# Mutations in a nanobody against an HxlR family regulator

Target, the HxlR family transcriptional regulator from Alkalibaculum bacchi: MKRMQSELQYGSNAGNRYDFKITQKVLAGKWKNILIWNIHLHKNIRFNKFKKFIPDITTKMLSQELKFLCDHDIVEKTIYNYVPPMVVYSLTERGKSLVPILVAMNQWGIHNKDILENKKES

Starting nanobody, numbered sequentially rather than by an antibody scheme: EVQLLESGGGLVQPGGSLRLSCAASGRSFKILSVAWFRQAPGKERELVSEIFKQGLILYADSVKGRFTISRDNSKNTLYLQMNSLKPEDTAVYYCNAEGHEKGKLFDYWGQGTLVTVSS

Predicted starting complex, target first:
Amino acid sequence: MKRMQSELQYGSNAGNRYDFKITQKVLAGKWKNILIWNIHLHKNIRFNKFKKFIPDITTKMLSQELKFLCDHDIVEKTIYNYVPPMVVYSLTERGKSLVPILVAMNQWGIHNKDILENKKES
Amino acid sequence: EVQLLESGGGLVQPGGSLRLSCAASGRSFKILSVAWFRQAPGKERELVSEIFKQGLILYADSVKGRFTISRDNSKNTLYLQMNSLKPEDTAVYYCNAEGHEKGKLFDYWGQGTLVTVSS
């Protein structure tokens, strides 16, 4: 209990404890956010359907990004034992918990899109 | 097991309004979000709006400013106020609740209620 309370008190124990690196690693790159979002929108997706919703992703990149998300317990791979097998991807509870964060990030970006225009001024 | 029952669908003229309701009953487990989805004939089901348990609300771009999602936890009821309706809003509207158990997600779906927008 006390260890949990200390970990929740920013600045009192660690000075500048910010665990942004974990979130950044999980969401890094062009495709992880888009994959999590599309799996959320469709509740689950078969492997061969991803390119319908994300036409620009290559099969190699799709496989790599899905493997990463599965290895980190963000996405769950389910294999249905047909011949041939059907492979379906869905969010885990941990993966679902990222969706509100992605929504907030997107809403902030839309509201503040003019910042990138200001940054081009020098 | 959660049972969801939608109501409030019907025929309305363009520019009109409807209010959809979704009453939840039965045993409720760890619900993470509640949402409205819709499916027009020949089209894929799409998310219309969602309330996450943390309170954040999401709207599809096509309905922003016209639709308002809300809930009354005391009545276990989810609402969708639909204003300025367009023919493109014609669809079967489904109530959804997504919960979790032992790290896995599962969905509860209502039977759907038809909304038709035509003159």

All structures and outcomes here are computed predictions, and none was tested by experiment.

Step 1. The starting design was the first template. E50S shortened a CDR2 glutamate that hydrogen-bonded to the target's His40 and formed a salt bridge with its Lys96. The mutation made the nanobody a far looser predicted partner. No reliable pose emerged, probably because serine lacks the reach and charge to hold both residues.

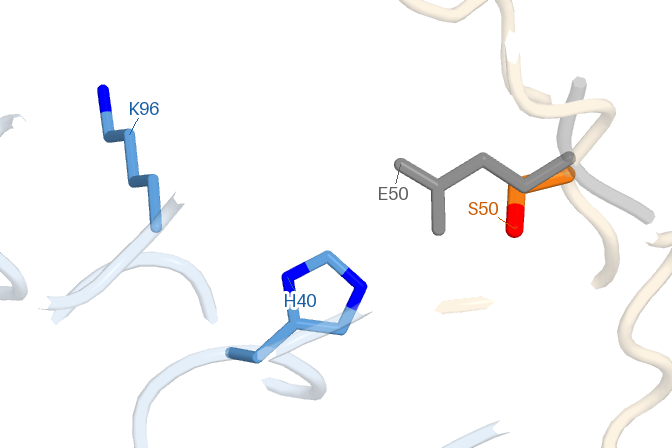
E50S beside target His40 and Lys96, with the old side chain in gray, the new one in orange and target residues in blue. Only one of the repeated predictions is pictured each time, with dashes for its possible hydrogen bonds; the text follows the consensus of the predictions, so the two can differ.

Step 2. F52W enlarged a CDR2 ring that lay against Val99, Pro100 and Val103 on a target helix. Predicted binding came out weaker than for the template. The complex could not be modelled with confidence, but the indole may have been too bulky for this patch.

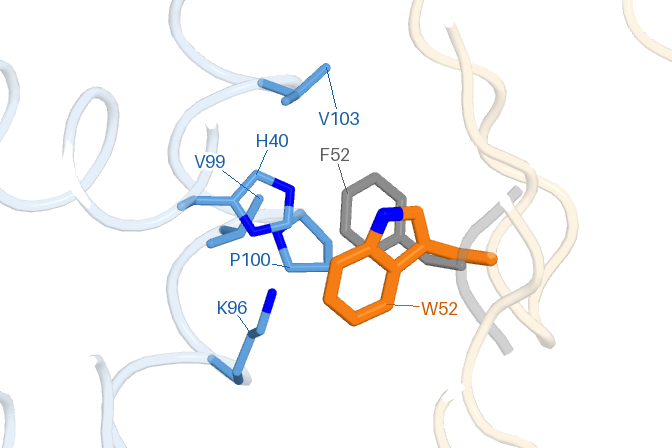
F52W with target His40, Lys96, Val99, Pro100 and Val103.

Step 3. F52Y added a hydroxyl to the same ring, over the same hydrophobic patch. Modelled binding dropped sharply. There was no dependable structure to inspect, though burying a hydroxyl without a hydrogen-bond partner would plausibly be costly.

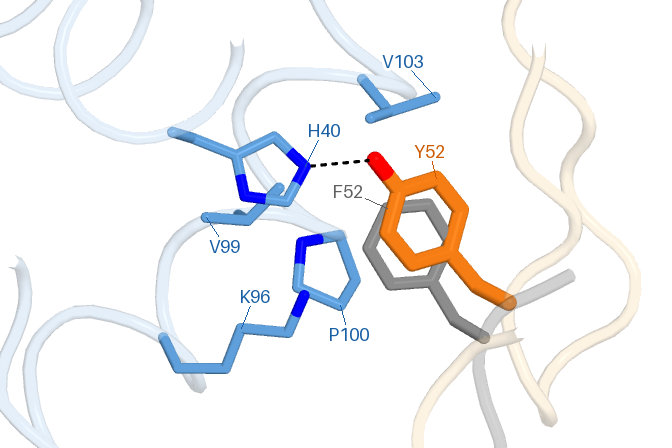
F52Y with target His40, Lys96, Val99, Pro100 and Val103.

Step 4. G103L, K104S and L105H rewrote part of CDR3. Gly103 had shared a backbone hydrogen bond with target Glu93, Lys104 had grazed target Glu76, and Leu105 had rested on target Leu91, Thr92, Glu93 and Lys96. The set fell far short of the template in the prediction. Its placement was uncertain, and lost glycine flexibility or lost leucine packing could each have contributed.

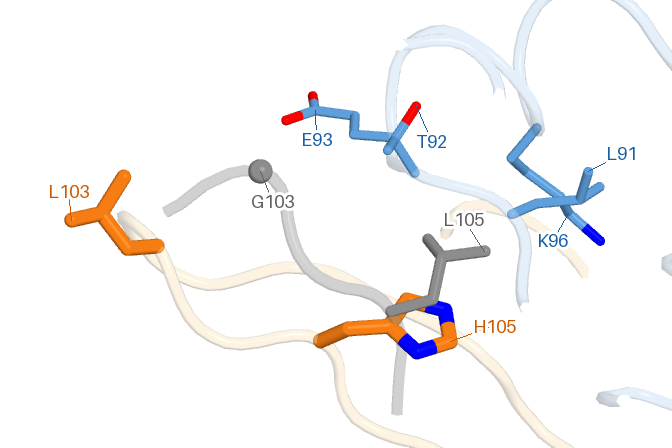
L105H and G103L, laid onto the template's pose, with target Leu91, Thr92, Glu93 and Lys96.

Step 5. L105K alone put a charge in place of that leucine. The predicted result was a looser partner for the target. The lysine only brushed target Glu76 and Ser90. The binder's Phe52 traded target Val103 for Lys96, and its Leu32 picked up target Glu93, suggesting that the leucine had helped seat the wider interface.

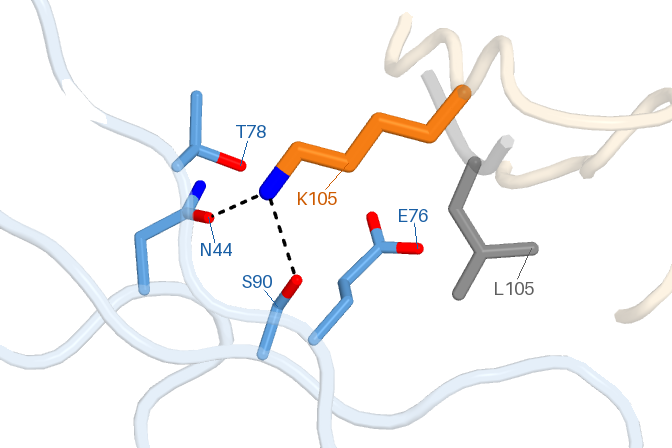
L105K, with the template laid onto the new pose, near target Asn44, Glu76, Thr78 and Ser90.

Step 6. L58F replaced a CDR2 leucine that touched the target's Trp37 and Val103. Computed binding came out stronger than for the template. Phe58 kept both contacts, and neighboring Leu56 gained one with target Ala104. A broad aromatic ring probably covered this nonpolar surface better. This variant became the template.

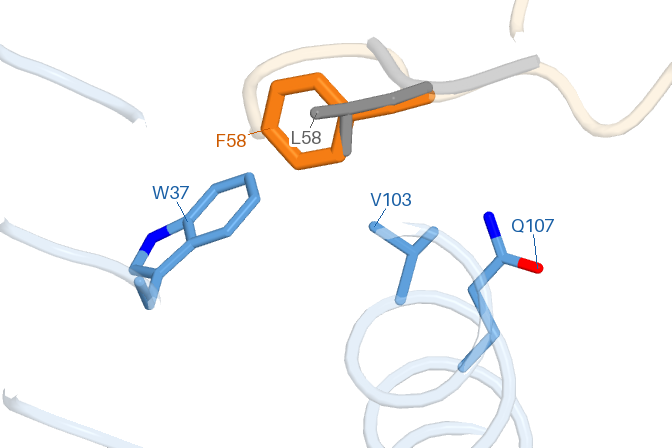
L58F with target Trp37, Val103 and Gln107.

Step 7. L56M, E98G and D107N came together. Leu56 had lain against target Pro100, Val103 and Ala104, while in CDR3 Glu98 had formed salt bridges with target Lys43 and Lys96, and Asp107 another with Lys43. Modelled binding fell steeply. No convincing pose remained. Removing two acids from beside the lysines is the likeliest cause, although the mutations were not separated.

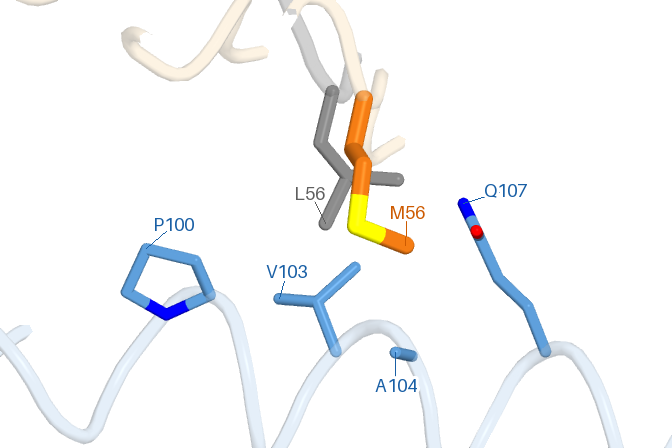
L56M with target Pro100, Val103, Ala104 and Gln107.

Step 8. L56V, N96F and L105R changed the two leucines already described and a CDR3 asparagine that hydrogen-bonded to target Lys43. The set was predicted to underperform the template. Val56 still touched target Pro100 and Val103, Phe96 leaned on Lys43, and Arg105 left the leucine's site to bond with the Lys43 backbone. The binder's Asp107 and Trp109 both lost hold of that lysine, perhaps crowded out by the newcomers.

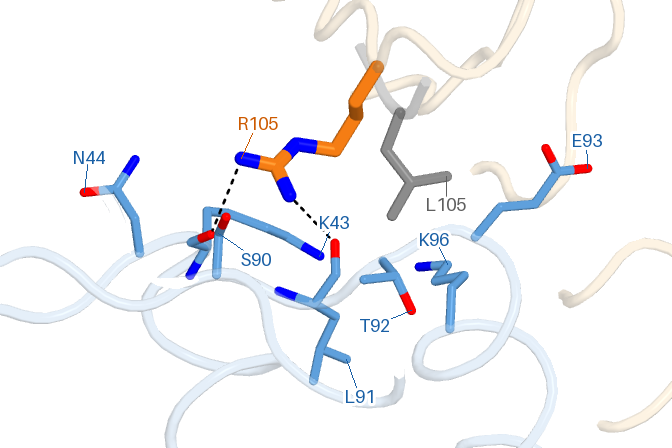
L105R with target Lys43, Asn44, Ser90, Leu91, Thr92, Glu93 and Lys96.

Step 9. S33Y, L56H and E98D altered a CDR1 serine hydrogen-bonded to target Lys96, the leucine on the target helix, and the acid between the two target lysines. In the model, they made a much looser partner. With no trustworthy pose, the cause stayed open, though tyrosine may not have fitted the serine's space.

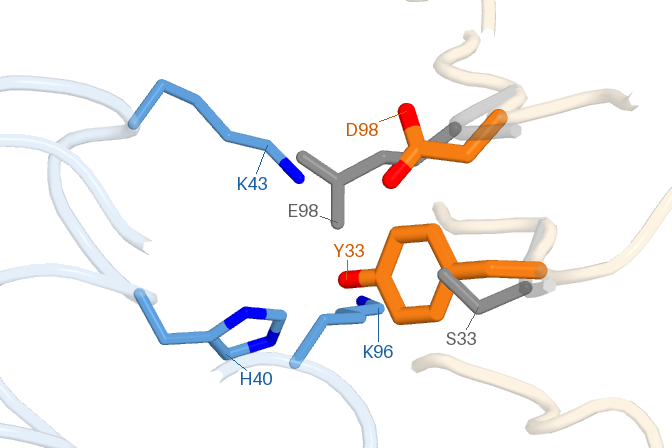
E98D and S33Y, laid onto the template's pose, with target His40, Lys43 and Lys96.

Step 10. S33L, F52Y and I57Y changed that serine again, along with the ring over the hydrophobic patch and a CDR2 isoleucine whose backbone bonded to target Gln107. Predicted binding came out far weaker than for the template. The nanobody could not be placed reliably. F52Y had been very damaging alone, so little can be inferred about the other two.

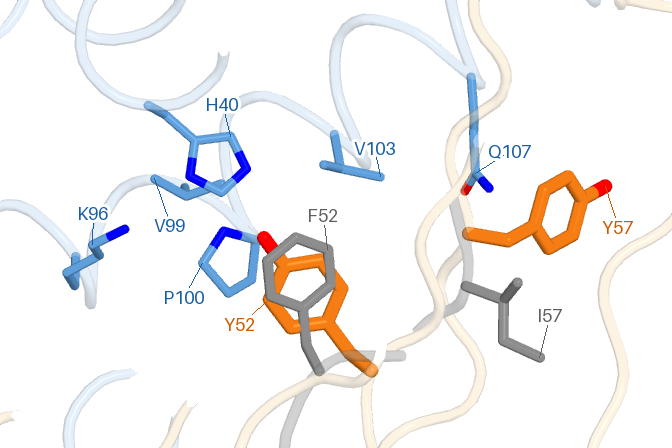
F52Y and I57Y with target His40, Lys96, Val99, Pro100, Val103 and Gln107.

Step 11. L32Y enlarged a CDR1 leucine that rested against target Lys96. Binding dropped, according to the model. Tyr32 found no lasting contact, the binder's Ser33 and Glu50 lost their bonds to Lys96, and its Leu105 left target Leu91. A new salt bridge from framework Glu44 to target Lys49 apparently did not compensate. The leucine may have helped hold Lys96 among its polar partners.

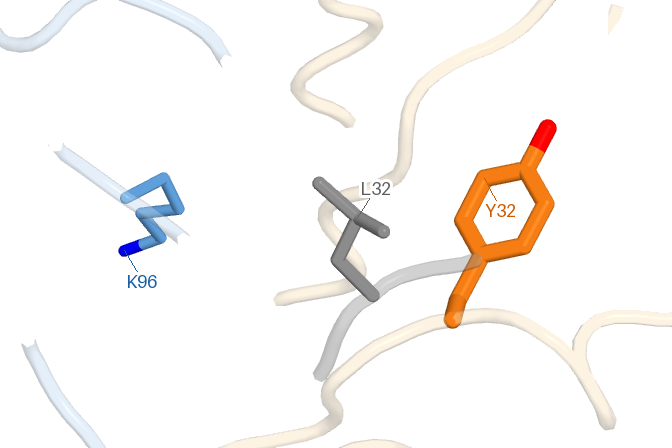
L32Y with target Lys96.

Step 12. L56V, E98D and D107H trimmed the leucine on the target helix, shortened the acid bridging target Lys43 and Lys96, and replaced the second acid on Lys43. The set outperformed the template in the prediction. Asp98 kept both salt bridges, Val56 kept target Pro100 and Val103 but lost Ala104, and His107 lay against Lys43 without a salt bridge. These contacts do not explain the gain, and no single mutation can take the credit. All three joined L58F in the template.

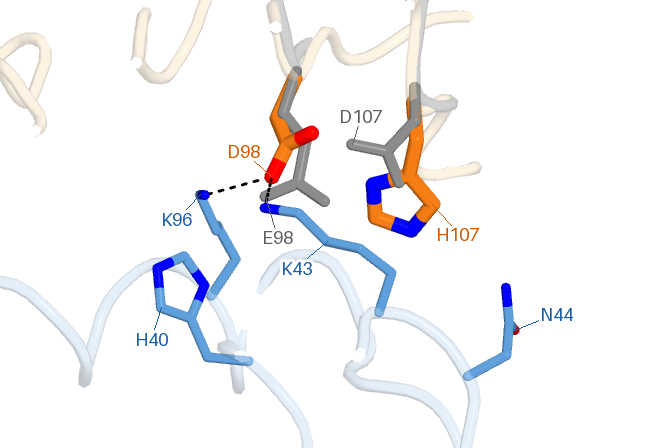
E98D and D107H with target His40, Lys43, Asn44 and Lys96.

Step 13. S33H, G103Q and L105Y were made in a template where Ser33 and Leu105 contacted target Lys96 and Gly103 only skimmed target Glu93. The nanobody became a far looser predicted partner. His33 bonded to Glu93 and touched Lys96, Gln103 grazed target Glu76, and Tyr105 lay on target Lys43 and Ser90, bonding to the Lys43 backbone. Despite other new contacts, the binder's Leu32, Val56 and Ile57 lost target Lys96, Val103 and Gln107, respectively. Together, the larger side chains seem to have shifted the nanobody on its site.

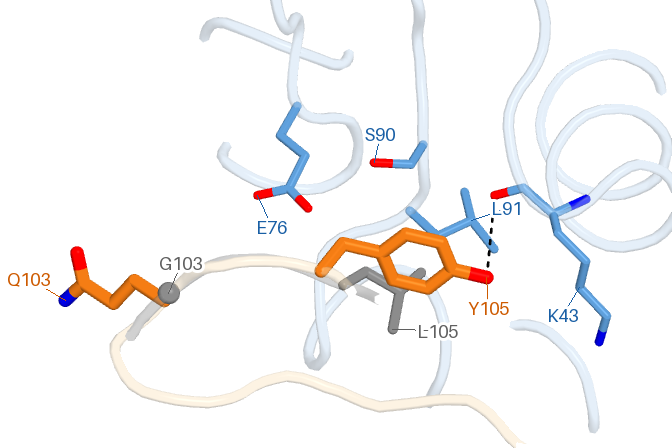
L105Y and G103Q, with the template laid onto the new pose, near target Lys43, Glu76, Ser90 and Leu91.

Step 14. K104R exchanged a CDR3 lysine that had no consistent target contact in this template. Computed binding came out about equal to the template's. Arg104 formed a salt bridge with target Glu76, but such a pair at the rim may be worth little in competition with water. The template kept its lysine.

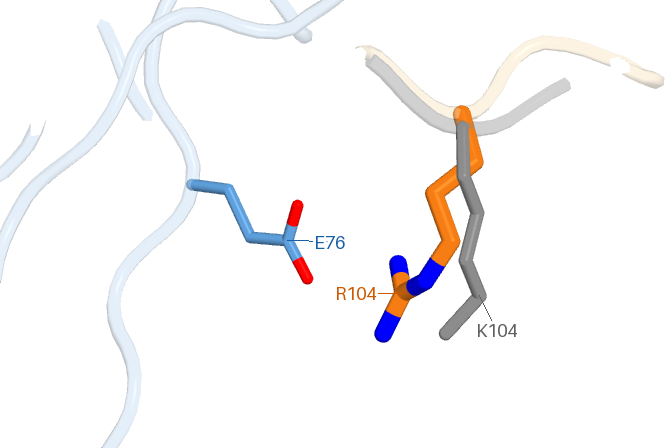
K104R with target Glu76.

Step 15. H100G removed a CDR3 side chain that lay against target Glu93 and hydrogen-bonded to it. Modelled binding rose. Gly100 hardly touched Glu93, but the backbones of the binder's Glu101 and Gly103 now hydrogen-bonded to that residue. Glycine probably gave the loop the room or flexibility to bring its main chain closer. The mutation was carried into the template.

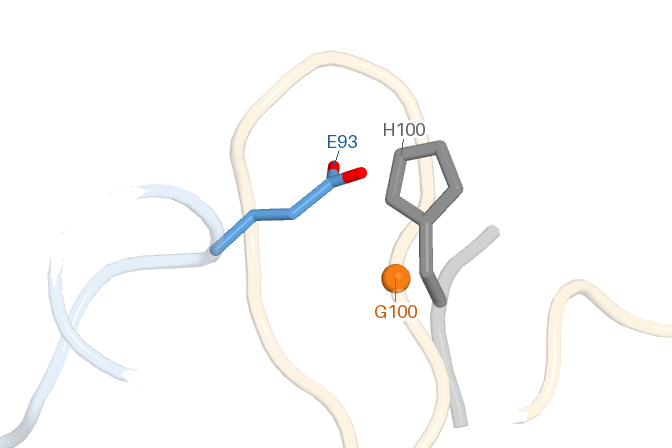
H100G with target Glu93.

Step 16. E50V put a branched hydrophobic residue in place of the glutamate that held target His40 and Lys96. The variant fell far behind the template in predicted binding. As with serine, no reliable pose emerged, which points to the missing carboxylate as the shared cause.

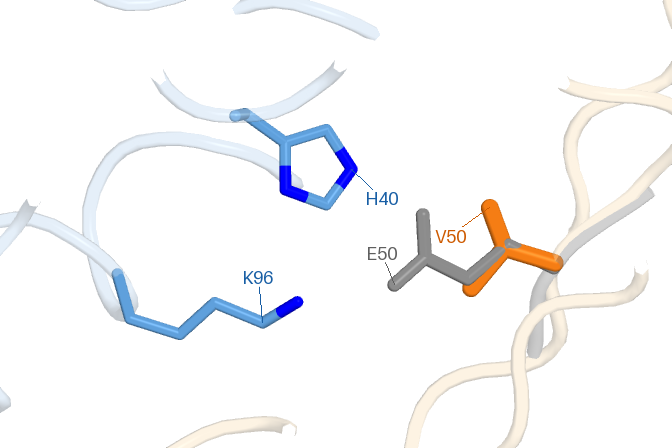
E50V, laid onto the template's pose, with target His40 and Lys96.

Step 17. Q54N shortened a CDR2 amide that only just reached target Pro100. In the model, the nanobody remained about as tight a partner. Asn54 sat more fully against the proline, but this contact apparently added little, and the mutation was not kept.

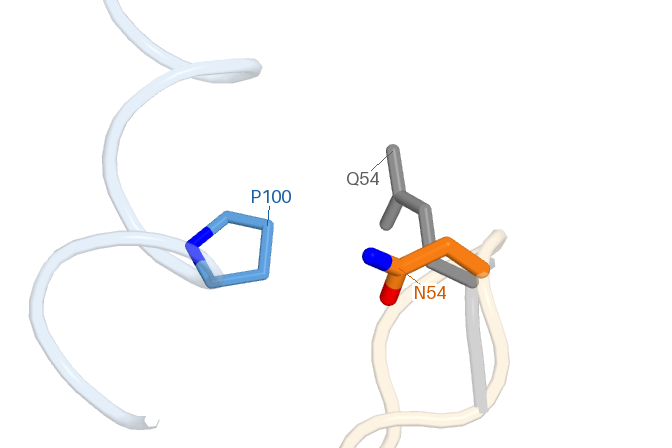
Q54N with target Pro100.

The best design was the template from step 15, which carried L56V, L58F, E98D, H100G and D107H. It had a confidently modelled interface and was predicted to bind far better than the starting nanobody.

Final sequence: EVQLLESGGGLVQPGGSLRLSCAASGRSFKILSVAWFRQAPGKERELVSEIFKQGVIFYADSVKGRFTISRDNSKNTLYLQMNSLKPEDTAVYYCNADGGEKGKLFHYWGQGTLVTVSS

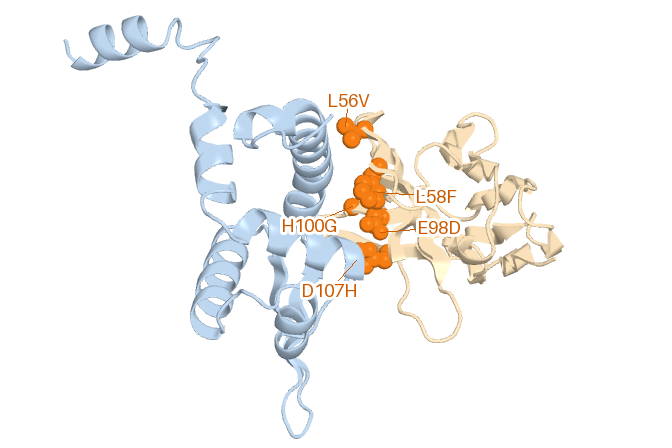
The final complex, with the target in pale blue, the binder in pale orange and the side chains that differ from the start as orange spheres.

The predictions favor a binder that meets the target's Lys43 and Lys96 with acids. Glu50 links target His40 and Lys96, and an acid at position 98, aspartate in the best design, bridges both lysines. The binder's Leu32, Ser33 and Leu105 surround Lys96, while its Phe37, Asn96, His107 and Trp109 surround Lys43. An acid at position 107 appears dispensable.

The target's nonpolar surface of Trp37, Val99, Pro100 and Val103 is best served in the models by phenylalanines at binder positions 52 and 58, with an aliphatic residue such as valine at 56. Near target Glu93, they favor glycines at binder positions 100 and 103, with the CDR3 backbone supplying the hydrogen bonds.

The predictions argue against removing the binder's Glu50 carboxylate, putting tyrosine or tryptophan at 52, tyrosine at 32, or a positive charge at 105. Larger residues at 33 and 103 also look unwise, although they were tried only alongside other mutations. Extra contacts at the rim brought no clear predicted gain, so preserving the central contacts should come first.